# Substitutions in a minibinder against a PqqD family chaperone

The target is a PqqD family peptide modification chaperone from an Actinomycetes bacterium.

Target sequence: MMPFADEVVRSGFVPIPGASVVAAYLDDEAVLYDTSSRHSALLNRTSMVIWSGCDGRATVSEICARVARLFSLPSTAVEADVEAAIRRFGESGFLHGVDPAPEMVPPDS

Starting minibinder sequence: QSLKETRRLLIESTKNAAKLIRERAAALGLLSADSDYISVNFSEDPEGKKIMDYFARLVREFKRLEAQ

Here is the predicted structure of the unmutated complex.
Amino acid sequence: MMPFADEVVRSGFVPIPGASVVAAYLDDEAVLYDTSSRHSALLNRTSMVIWSGCDGRATVSEICARVARLFSLPSTAVEADVEAAIRRFGESGFLHGVDPAPEMVPPDS
Amino acid sequence: QSLKETRRLLIESTKNAAKLIRERAAALGLLSADSDYISVNFSEDPEGKKIMDYFARLVREFKRLEAQ
Repeated sequence: MMPFADEVVRSGFVPIPGASVVAAYLDDEAVLYDTSSRHSALLNRTSMVIWSGCDGRATVSEICARVARLFSLPSTAVEADVEAAIRRFGESGFLHGVDPAPEMVPPDS
Repeated sequence: QSLKETRRLLIESTKNAAKLIRERAAALGLLSADSDYISVNFSEDPEGKKIMDYFARLVREFKRLEAQ
């Protein structure tokens, strides 16, 4: 498993939530909990929206577009915040690393 | 009655436990208004540990029910 470096968290990266990670959504906040490591995080609305895009299917670029749309900003204006949030999720153990294939679309799962 | 109602009650209990986690973190001054992401560590707080263990049990039961 590679660490979550800046180059890893780029537009083509697909964040995959850990199999032991669950989220409970409160109105405009969320609680993440990794049942295997017992680590937890409280997410504000922005981080909650970003985490909800980390479904193992969307790329960072697609997550940025979604966040930008929800906040009525250009994607370039949210890119750093989205990348930082995803990196922090990974550093806290909530995401798996992903090795993007050079020529394939990831299988649906 | 059955599995649908049990699932619904587990979801509601899990949301309530998550609310207790947030409230305990706030009471301990672990929340920051400026932070998008707050890692919560109750290692030195027995009450927070109890709430987190309860939350973990609810989540585990929910996952078990979904696997059926």

All structures here are computer models, and every effect on binding is predicted from them rather than measured.

## Round 1: I21L + L31F + S39E

With I21L + L31F + S39E in place, the binder is predicted to underperform its parent, the starting design. In the parent, binder Ile21 rests against target Val31, binder Leu31 lies on target Leu42, and binder Ser39 grazes target Ser40 and Ala41. The variant cannot be placed reliably on the target, so the loss cannot be traced to one substitution. The parent is kept.

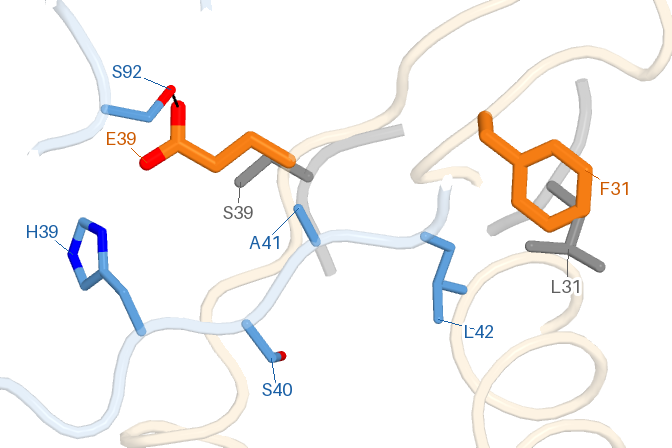
S39E and L31F near target Ser40, Ala41 and Leu42, with old side chains in gray, new ones in orange and target residues in blue. Only one of the repeated predictions is pictured each time, with dashes for its possible hydrogen bonds; a bond that most other predictions lack is treated as absent in the text.

## Round 2: R22N + D36Y + A56V

For R22N + D36Y + A56V, predicted affinity is down. The parent's Arg22 forms a salt bridge with target Glu29, its Asp36 hydrogen-bonds to target Asn44 and Ser47, and its Ala56 sits against target Tyr33. The variant has no dependable pose. Loss of the charge pair or crowding by the larger side chains could contribute, and the parent stays.

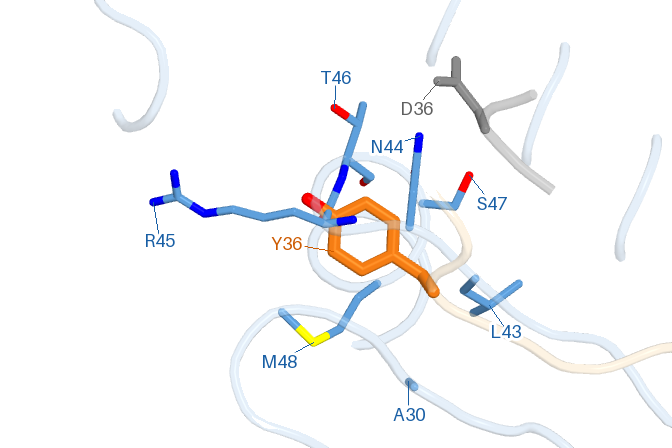
D36Y, with the variant laid onto the parent's pose, near target Leu43, Asn44 and Ser47.

## Round 3: D36H + K63I

The binder is changed by D36H + K63I, and the predicted result is impaired binding. Histidine replaces the loop aspartate that bonds to target Asn44, while isoleucine removes the amine with which Lys63, in the binder's second helix, can bond to the backbone of target Ala19. The modelled placement is too uncertain to show which matters. Neither is carried forward.

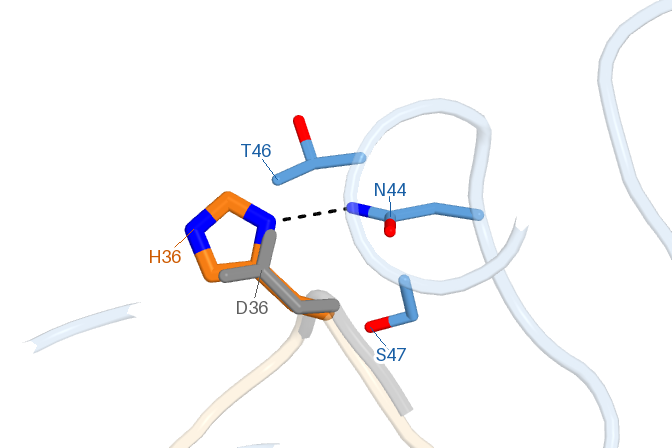
D36H beside target Asn44, Thr46 and Ser47.

## Round 4: A18S + A25M

Under A18S + A25M, computed affinity for the target holds about steady. In the binder's first helix, Ala18 touches target Leu26 and Val31, whereas the more polar serine keeps only Leu26. Met25 reaches target Ala41 and Leu42, where alanine only brushed Leu42.

Elsewhere, binder Asn41 and Phe42 gain contacts, but binder Val40 loses a hydrogen bond to target Ser40 and its contact with target Leu42. Gains and losses plausibly cancel, and the parent is retained.

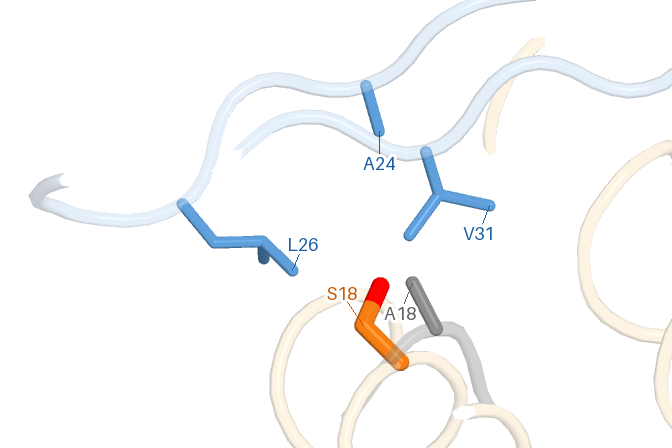
A18S with target Ala24, Leu26 and Val31.

## Round 5: K15L + R22Y + S35D

K15L + R22Y + S35D is predicted to impair binding to the target. In the parent, Lys15 skims target Tyr25 and Leu26, and Ser35 makes a backbone hydrogen bond to target Asn44. Tyrosine cannot reproduce the salt bridge from binder Arg22 to target Glu29, a loss shared with round 2. That explanation is tentative, since the variant finds no reliable pose, and the parent stands.

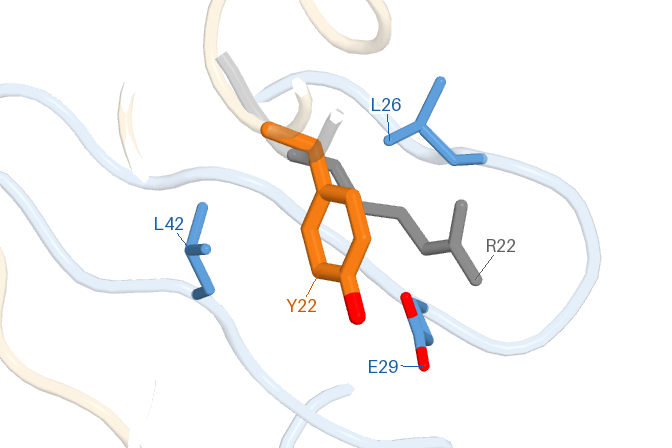
R22Y near target Leu26, Glu29 and Leu42.

## Round 6: Y37E + V40I + K63Q

With Y37E + V40I + K63Q, predicted binding comes out far stronger than for the parent. On the binder's strand, Glu37 keeps the tyrosine's contacts with target Ala41, Leu43 and Arg88 and its hydrogen bond to target Ser92, giving up only Phe89. An acidic side chain may suit the neighborhood of the positive Arg88.

Binder Ile40 preserves the backbone pairing with target Ser40 and, being slightly larger than valine, touches target Ala41 as well as Leu42. Binder Gln63 loses the hydrogen bond to target Ala19 and only grazes target Val22 and Thr35. These modest changes do not fully explain so large a gain, and none is isolated. The variant becomes the parent.

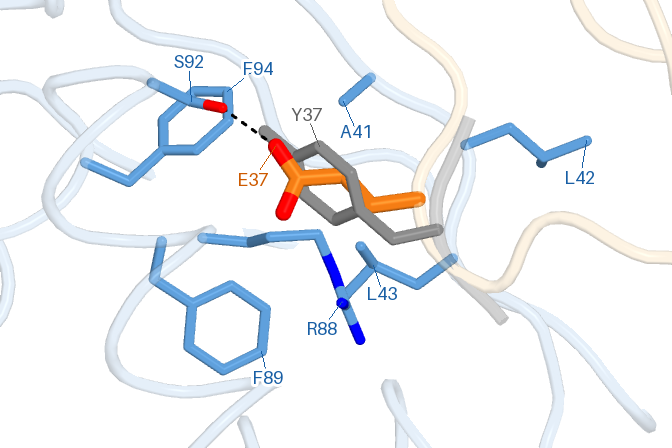
Y37E among target Ala41, Leu43, Arg88, Phe89 and Ser92.

## Round 7: K19I + R22H + I38V

With K19I + R22H + I38V in place, the binder is expected to fall far short of the parent. The parent's Lys19 lies against target Leu26, its Arg22 pairs with target Glu29 and touches Leu42, and its Ile38 bonds backbone to backbone with that same leucine. No trustworthy pose emerges for the variant. Histidine, shorter than arginine and mostly neutral, probably leaves Glu29 without a charged partner, although the other substitutions may also be costly. All three are dropped.

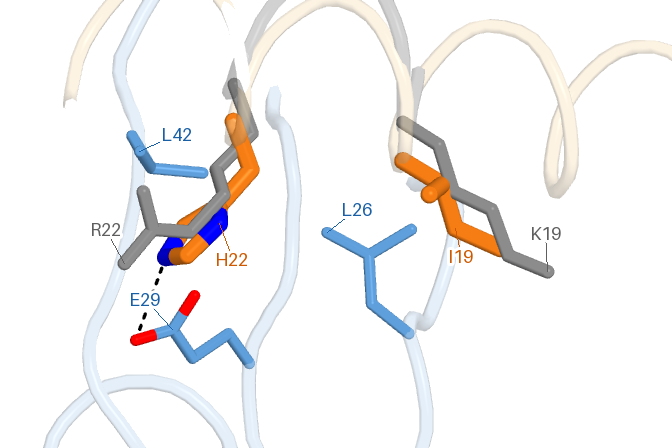
R22H and K19I near target Leu26, Glu29 and Leu42.

## Round 8: A18K + D36P

For A18K + D36P, predicted affinity is sharply up. Binder Ala18 touched only target Val31. Lys18 keeps that contact, extends along target Glu29 and Leu42, hydrogen-bonds to the backbone of target Leu26, and forms salt bridges with target Asp27 and Glu29. Lysine seems well matched here, with a hydrocarbon stem for the nonpolar surface and a charged tip for the acidic residues beside it.

In the binder's loop, Pro36 retains the backbone hydrogen bonds to target Asn44 and Ser47, gives up the aspartate's side-chain bond to Ser47, and leans on target Arg88. It may also stiffen the approach to the strand. The pose shifts, bringing binder Thr14 and Lys15 onto target Leu26 and taking binder Leu31 off target Leu42. Both substitutions pass into the new parent, their separate shares unresolved.

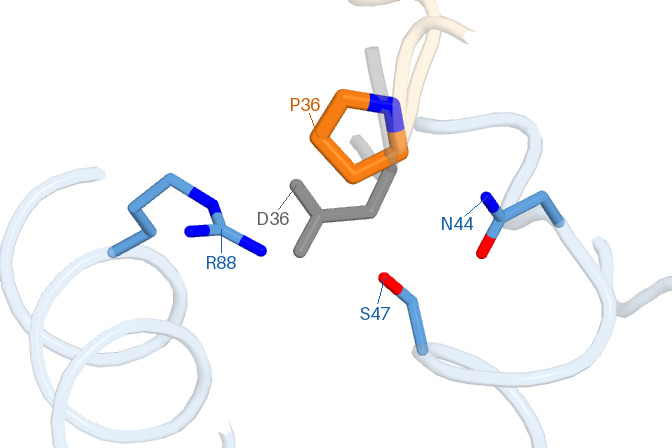
D36P beside target Asn44, Ser47 and Arg88.

## Round 9: S43V + R60Y

The binder is changed by S43V + R60Y, with no net effect on modelled binding. Val43, in a binder loop, settles against target Arg38, which serine scarcely reached. Binder Tyr60 lies on target Val22 just as arginine did. The small added contact apparently counts for little, and the parent is unchanged.

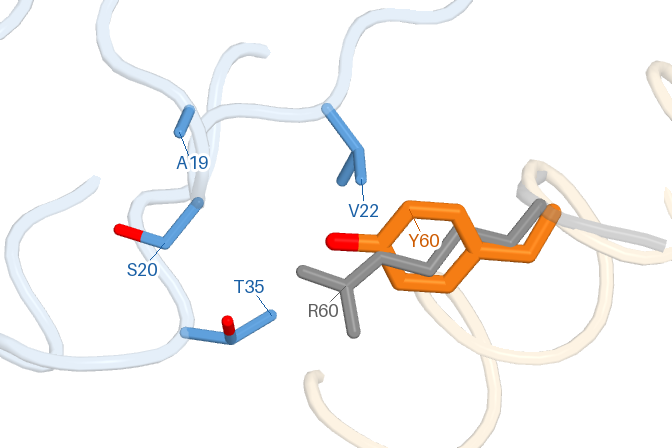
R60Y near target Ala19, Ser20, Val22 and Thr35.

## Round 10: P36D + E37Y + K49I

Under P36D + E37Y + K49I, computed affinity goes down steeply. Binder Asp36 trades the proline's contact with target Arg88 for closer engagement of target Asn44. Binder Tyr37 regains target Ala41, Phe89 and Ser92 but cannot form the salt bridge that Glu37 now makes with Arg88. Binder Ile49 nearly loses touch with target Arg38, against which lysine rested despite their like charges.

In the first helix, binder Thr14, Lys15 and Ala17 also lose contacts with target Ala24, Leu26 and Val31, respectively. The cost may therefore be spread over several sites, and the parent is kept.

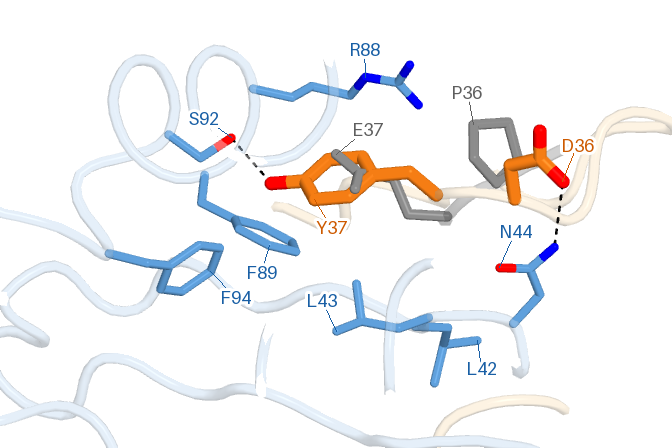
E37Y and P36D with target Leu43, Asn44, Arg88, Phe89 and Ser92.

## Round 11: T14I + F42Y

T14I + F42Y is predicted to impair binding severely. In the parent, Thr14 sits against target Ala24 and Leu26, while Phe42 pairs its backbone with target Arg38 and rests on target Ser40. Both replacements add bulk, which these sites may not accommodate, but the variant yields no credible pose in which to check this. Neither is adopted.

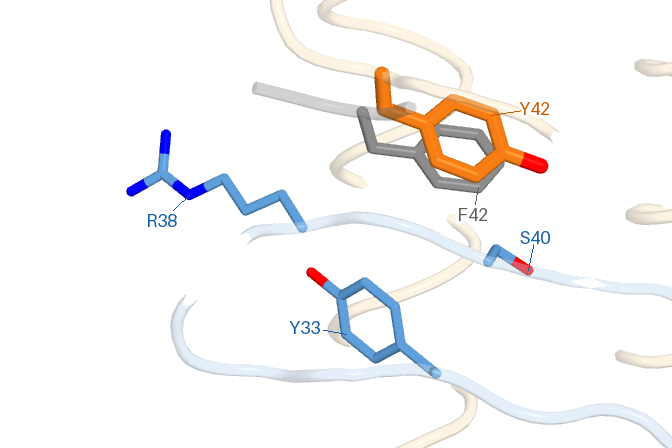
F42Y near target Tyr33, Arg38 and Ser40.

## Round 12: K15I + E37F

With K15I + E37F, modelled binding comes out about equal to the parent's. Binder Ile15 touches target Leu26 as lysine did. Binder Phe37 forfeits the salt bridge with target Arg88 but spreads over target Ala41, Leu43, Arg88, Phe89, Ser92 and Phe94. Broad nonpolar contact may offset the lost charge pair, which suggests that an aromatic ring here is not enough to explain round 10. The parent remains in place.

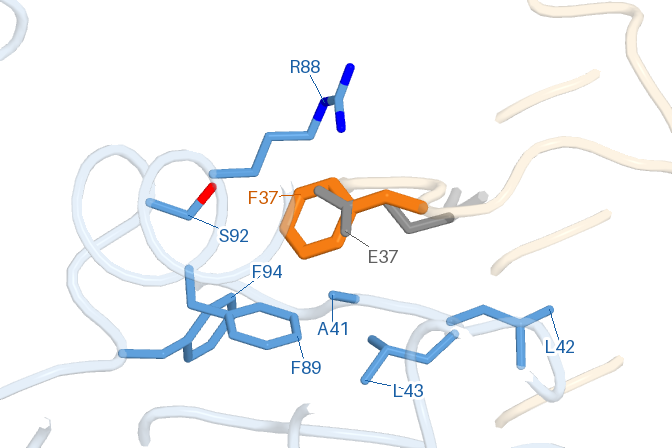
E37F among target Ala41, Leu43, Arg88, Phe89, Ser92 and Phe94.

## Round 13: N41Q + F42Y + A56V

With N41Q + F42Y + A56V in place, the design is predicted to bind less well than the parent. Binder Gln41 keeps the asparagine's contacts with target Ser37 and His39. Binder Tyr42 adds contact with target Tyr33 and a hydrogen bond to target Ser40, and binder Val56 additionally reaches target Thr35.

However, Asp53 and Phe55 in the binder's second helix lose their hold on target Tyr33, and binder Arg60 leaves target Val22. Extra bulk around Tyr33 may be displacing that helix. The variant is set aside.

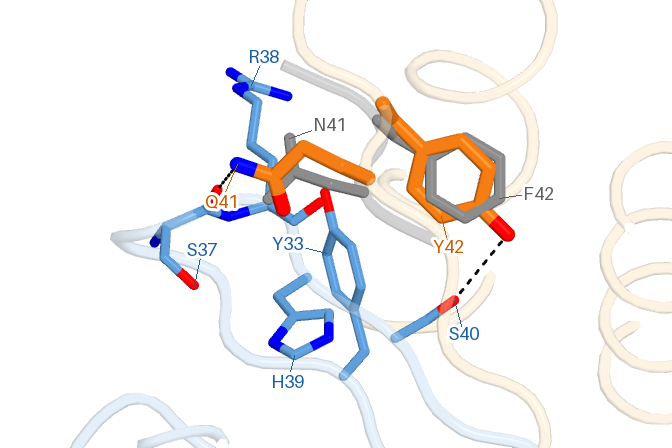
F42Y and N41Q with target Tyr33, Ser37, His39 and Ser40.

## Round 14: R22H + S35Q

For R22H + S35Q, predicted affinity is essentially flat. Binder His22 makes no lasting contact, so the arginine's salt bridge to target Glu29 and its contact with target Leu42 disappear. Binder Gln35 gains a backbone hydrogen bond to target Asn44, which serine only brushed, and binder Glu37 gains a bond to target Ser47.

Every earlier replacement of Arg22 accompanied a predicted loss. It may be dispensable now because binder Lys18 also pairs with Glu29, or the new bonds may compensate. The parent is retained.

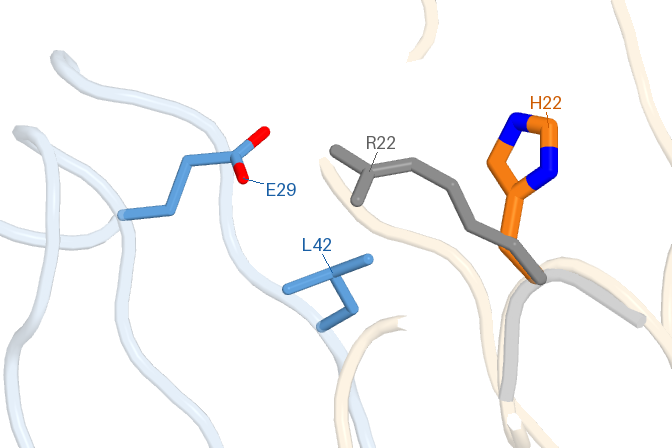
R22H beside target Glu29 and Leu42.

## Round 15: I21L + V59P + R60Q

The binder is changed by I21L + V59P + R60Q, and weaker binding is predicted to follow. Binder Leu21 touches target Ser40 and Leu42 as isoleucine did. In the binder's second helix, Pro59 keeps target Val22 but loses Ala23, and Gln60 all but leaves Val22. Binder Ile40 also loses a hydrogen bond to target Ser40. Proline lacks the amide hydrogen that a helix needs, making local distortion a plausible but unproven cause. The parent stays.

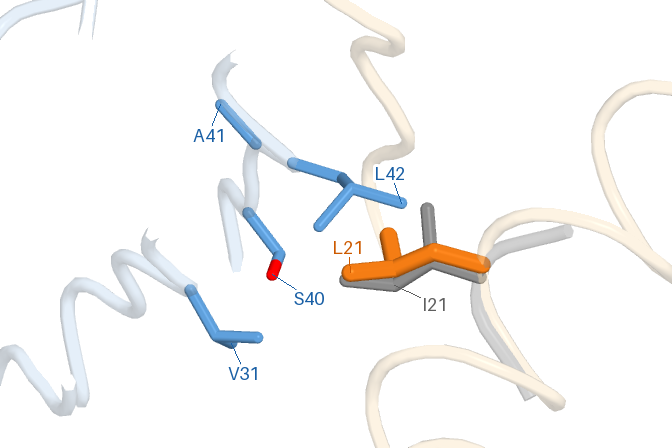
I21L near target Val31, Ser40, Ala41 and Leu42.

## Round 16: S39K + N41D

Under S39K + N41D, expected affinity falls by a wide margin. On the binder's strand, Lys39 remains at the fringe of the interface, like the serine before it. Binder Asp41 loses both the asparagine's hydrogen bond to the backbone of target Ser37 and its contact with target His39.

Asparagine can donate a hydrogen bond to a backbone carbonyl and aspartate cannot, so position 41 is the likelier source of the loss, although it is not tested alone. Some first-helix contacts also slip, and the pair is not carried forward.

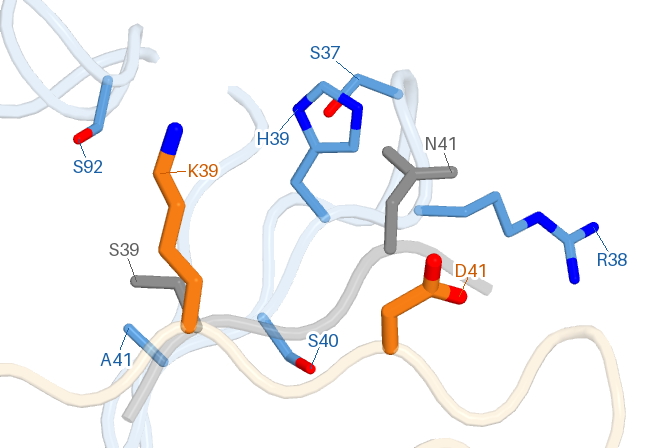
S39K and N41D along target Ser37, His39, Ser40 and Ala41.

## Round 17: P36D + I40V + Q63K

P36D + I40V + Q63K appears to have little effect on computed binding. All three restore starting residues. Binder Asp36 keeps the backbone bonds to target Asn44 and Ser47, adds a side-chain bond to Asn44, and forms a salt bridge with target Arg88. Binder Val40 maintains the pairing with target Ser40, and neither residue at binder position 63 holds a steady contact.

Unless opposing effects cancel, this points to Y37E and A18K as the main contributors in rounds 6 and 8. The parent is kept.

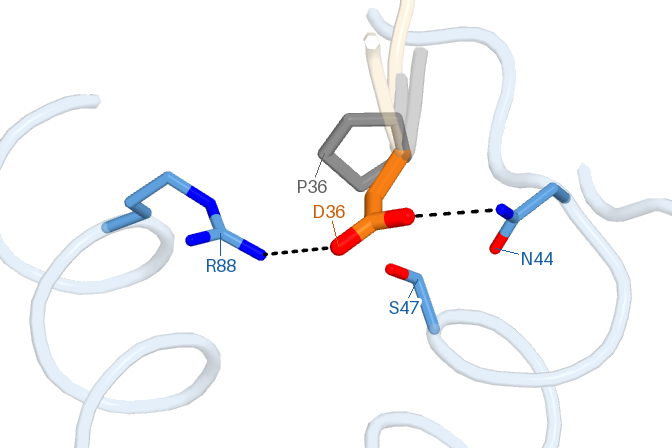
P36D beside target Asn44, Ser47 and Arg88.

## Round 18: S39K + N41D + K49I

With S39K + N41D + K49I, predicted binding comes out far weaker than for the parent. Binder Asp41 again loses the hydrogen bond to target Ser37, and binder Lys39 makes only glancing contact. Binder Ile49 removes the like-charge pairing with target Arg38 but also most of the contact with it. Any relief of repulsion evidently fails to rescue the pair from round 16, and the parent stands.

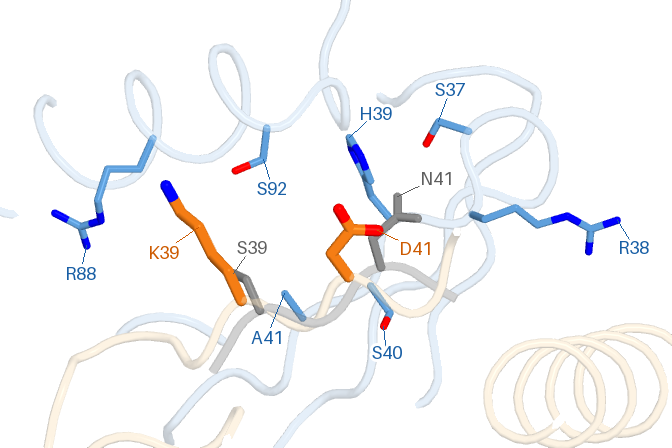
N41D and S39K near target Ser37, Arg38, His39 and Ser92.

## The best design

The best design overall comes from round 8. It carries A18K + D36P + Y37E + V40I + K63Q, has a confidently modelled interface, and is predicted to bind far better than the starting design.

Final sequence: QSLKETRRLLIESTKNAKKLIRERAAALGLLSADSPEISINFSEDPEGKKIMDYFARLVREFQRLEAQ

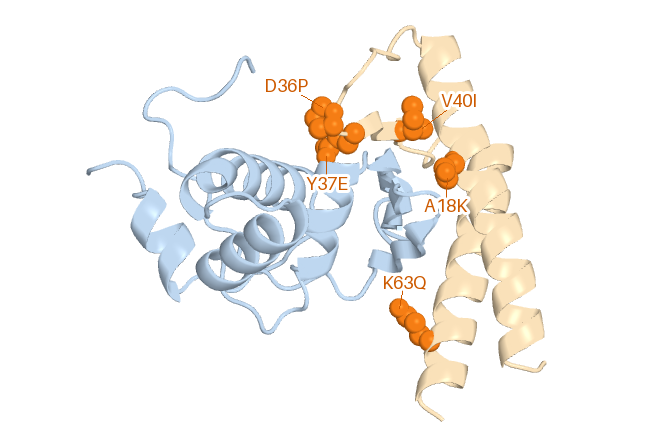
The whole final complex, with the target in pale blue, the binder in pale orange and side chains that differ from the start as orange spheres.

## What this target wants from a binder

The predictions favor a binder that pairs its backbone, at positions 36, 38, 40 and 42, with target Asn44, Leu42, Ser40 and Arg38. Along this segment, binder position 37 suits either glutamate, which pairs with target Arg88, or phenylalanine, which covers the adjacent nonpolar patch. Position 41 appears to need a hydrogen-bond donor such as asparagine for the backbone of target Ser37. Proline or aspartate can serve at binder position 36, and isoleucine or valine at 40.

From the first helix, the predictions favor a long, positive side chain directed at target Asp27 and Glu29, best supplied by Lys18, with Arg22 apparently less important once that lysine is present. In the second helix, binder Met52, Phe55, Ala56 and Val59 provide nonpolar cover for the surface around target Val22 and Tyr33, and binder Asp53 hydrogen-bonds to that tyrosine.

The predictions disfavor leaving target Glu29 without a positive partner and combining S39K with N41D. Variants with tyrosine or histidine at binder position 36, tyrosine at 42, valine at 56 or proline at 59 also fare worse, as do those with I21L or K49I. Each of these comes with other substitutions, so they are grounds for caution rather than established individual effects.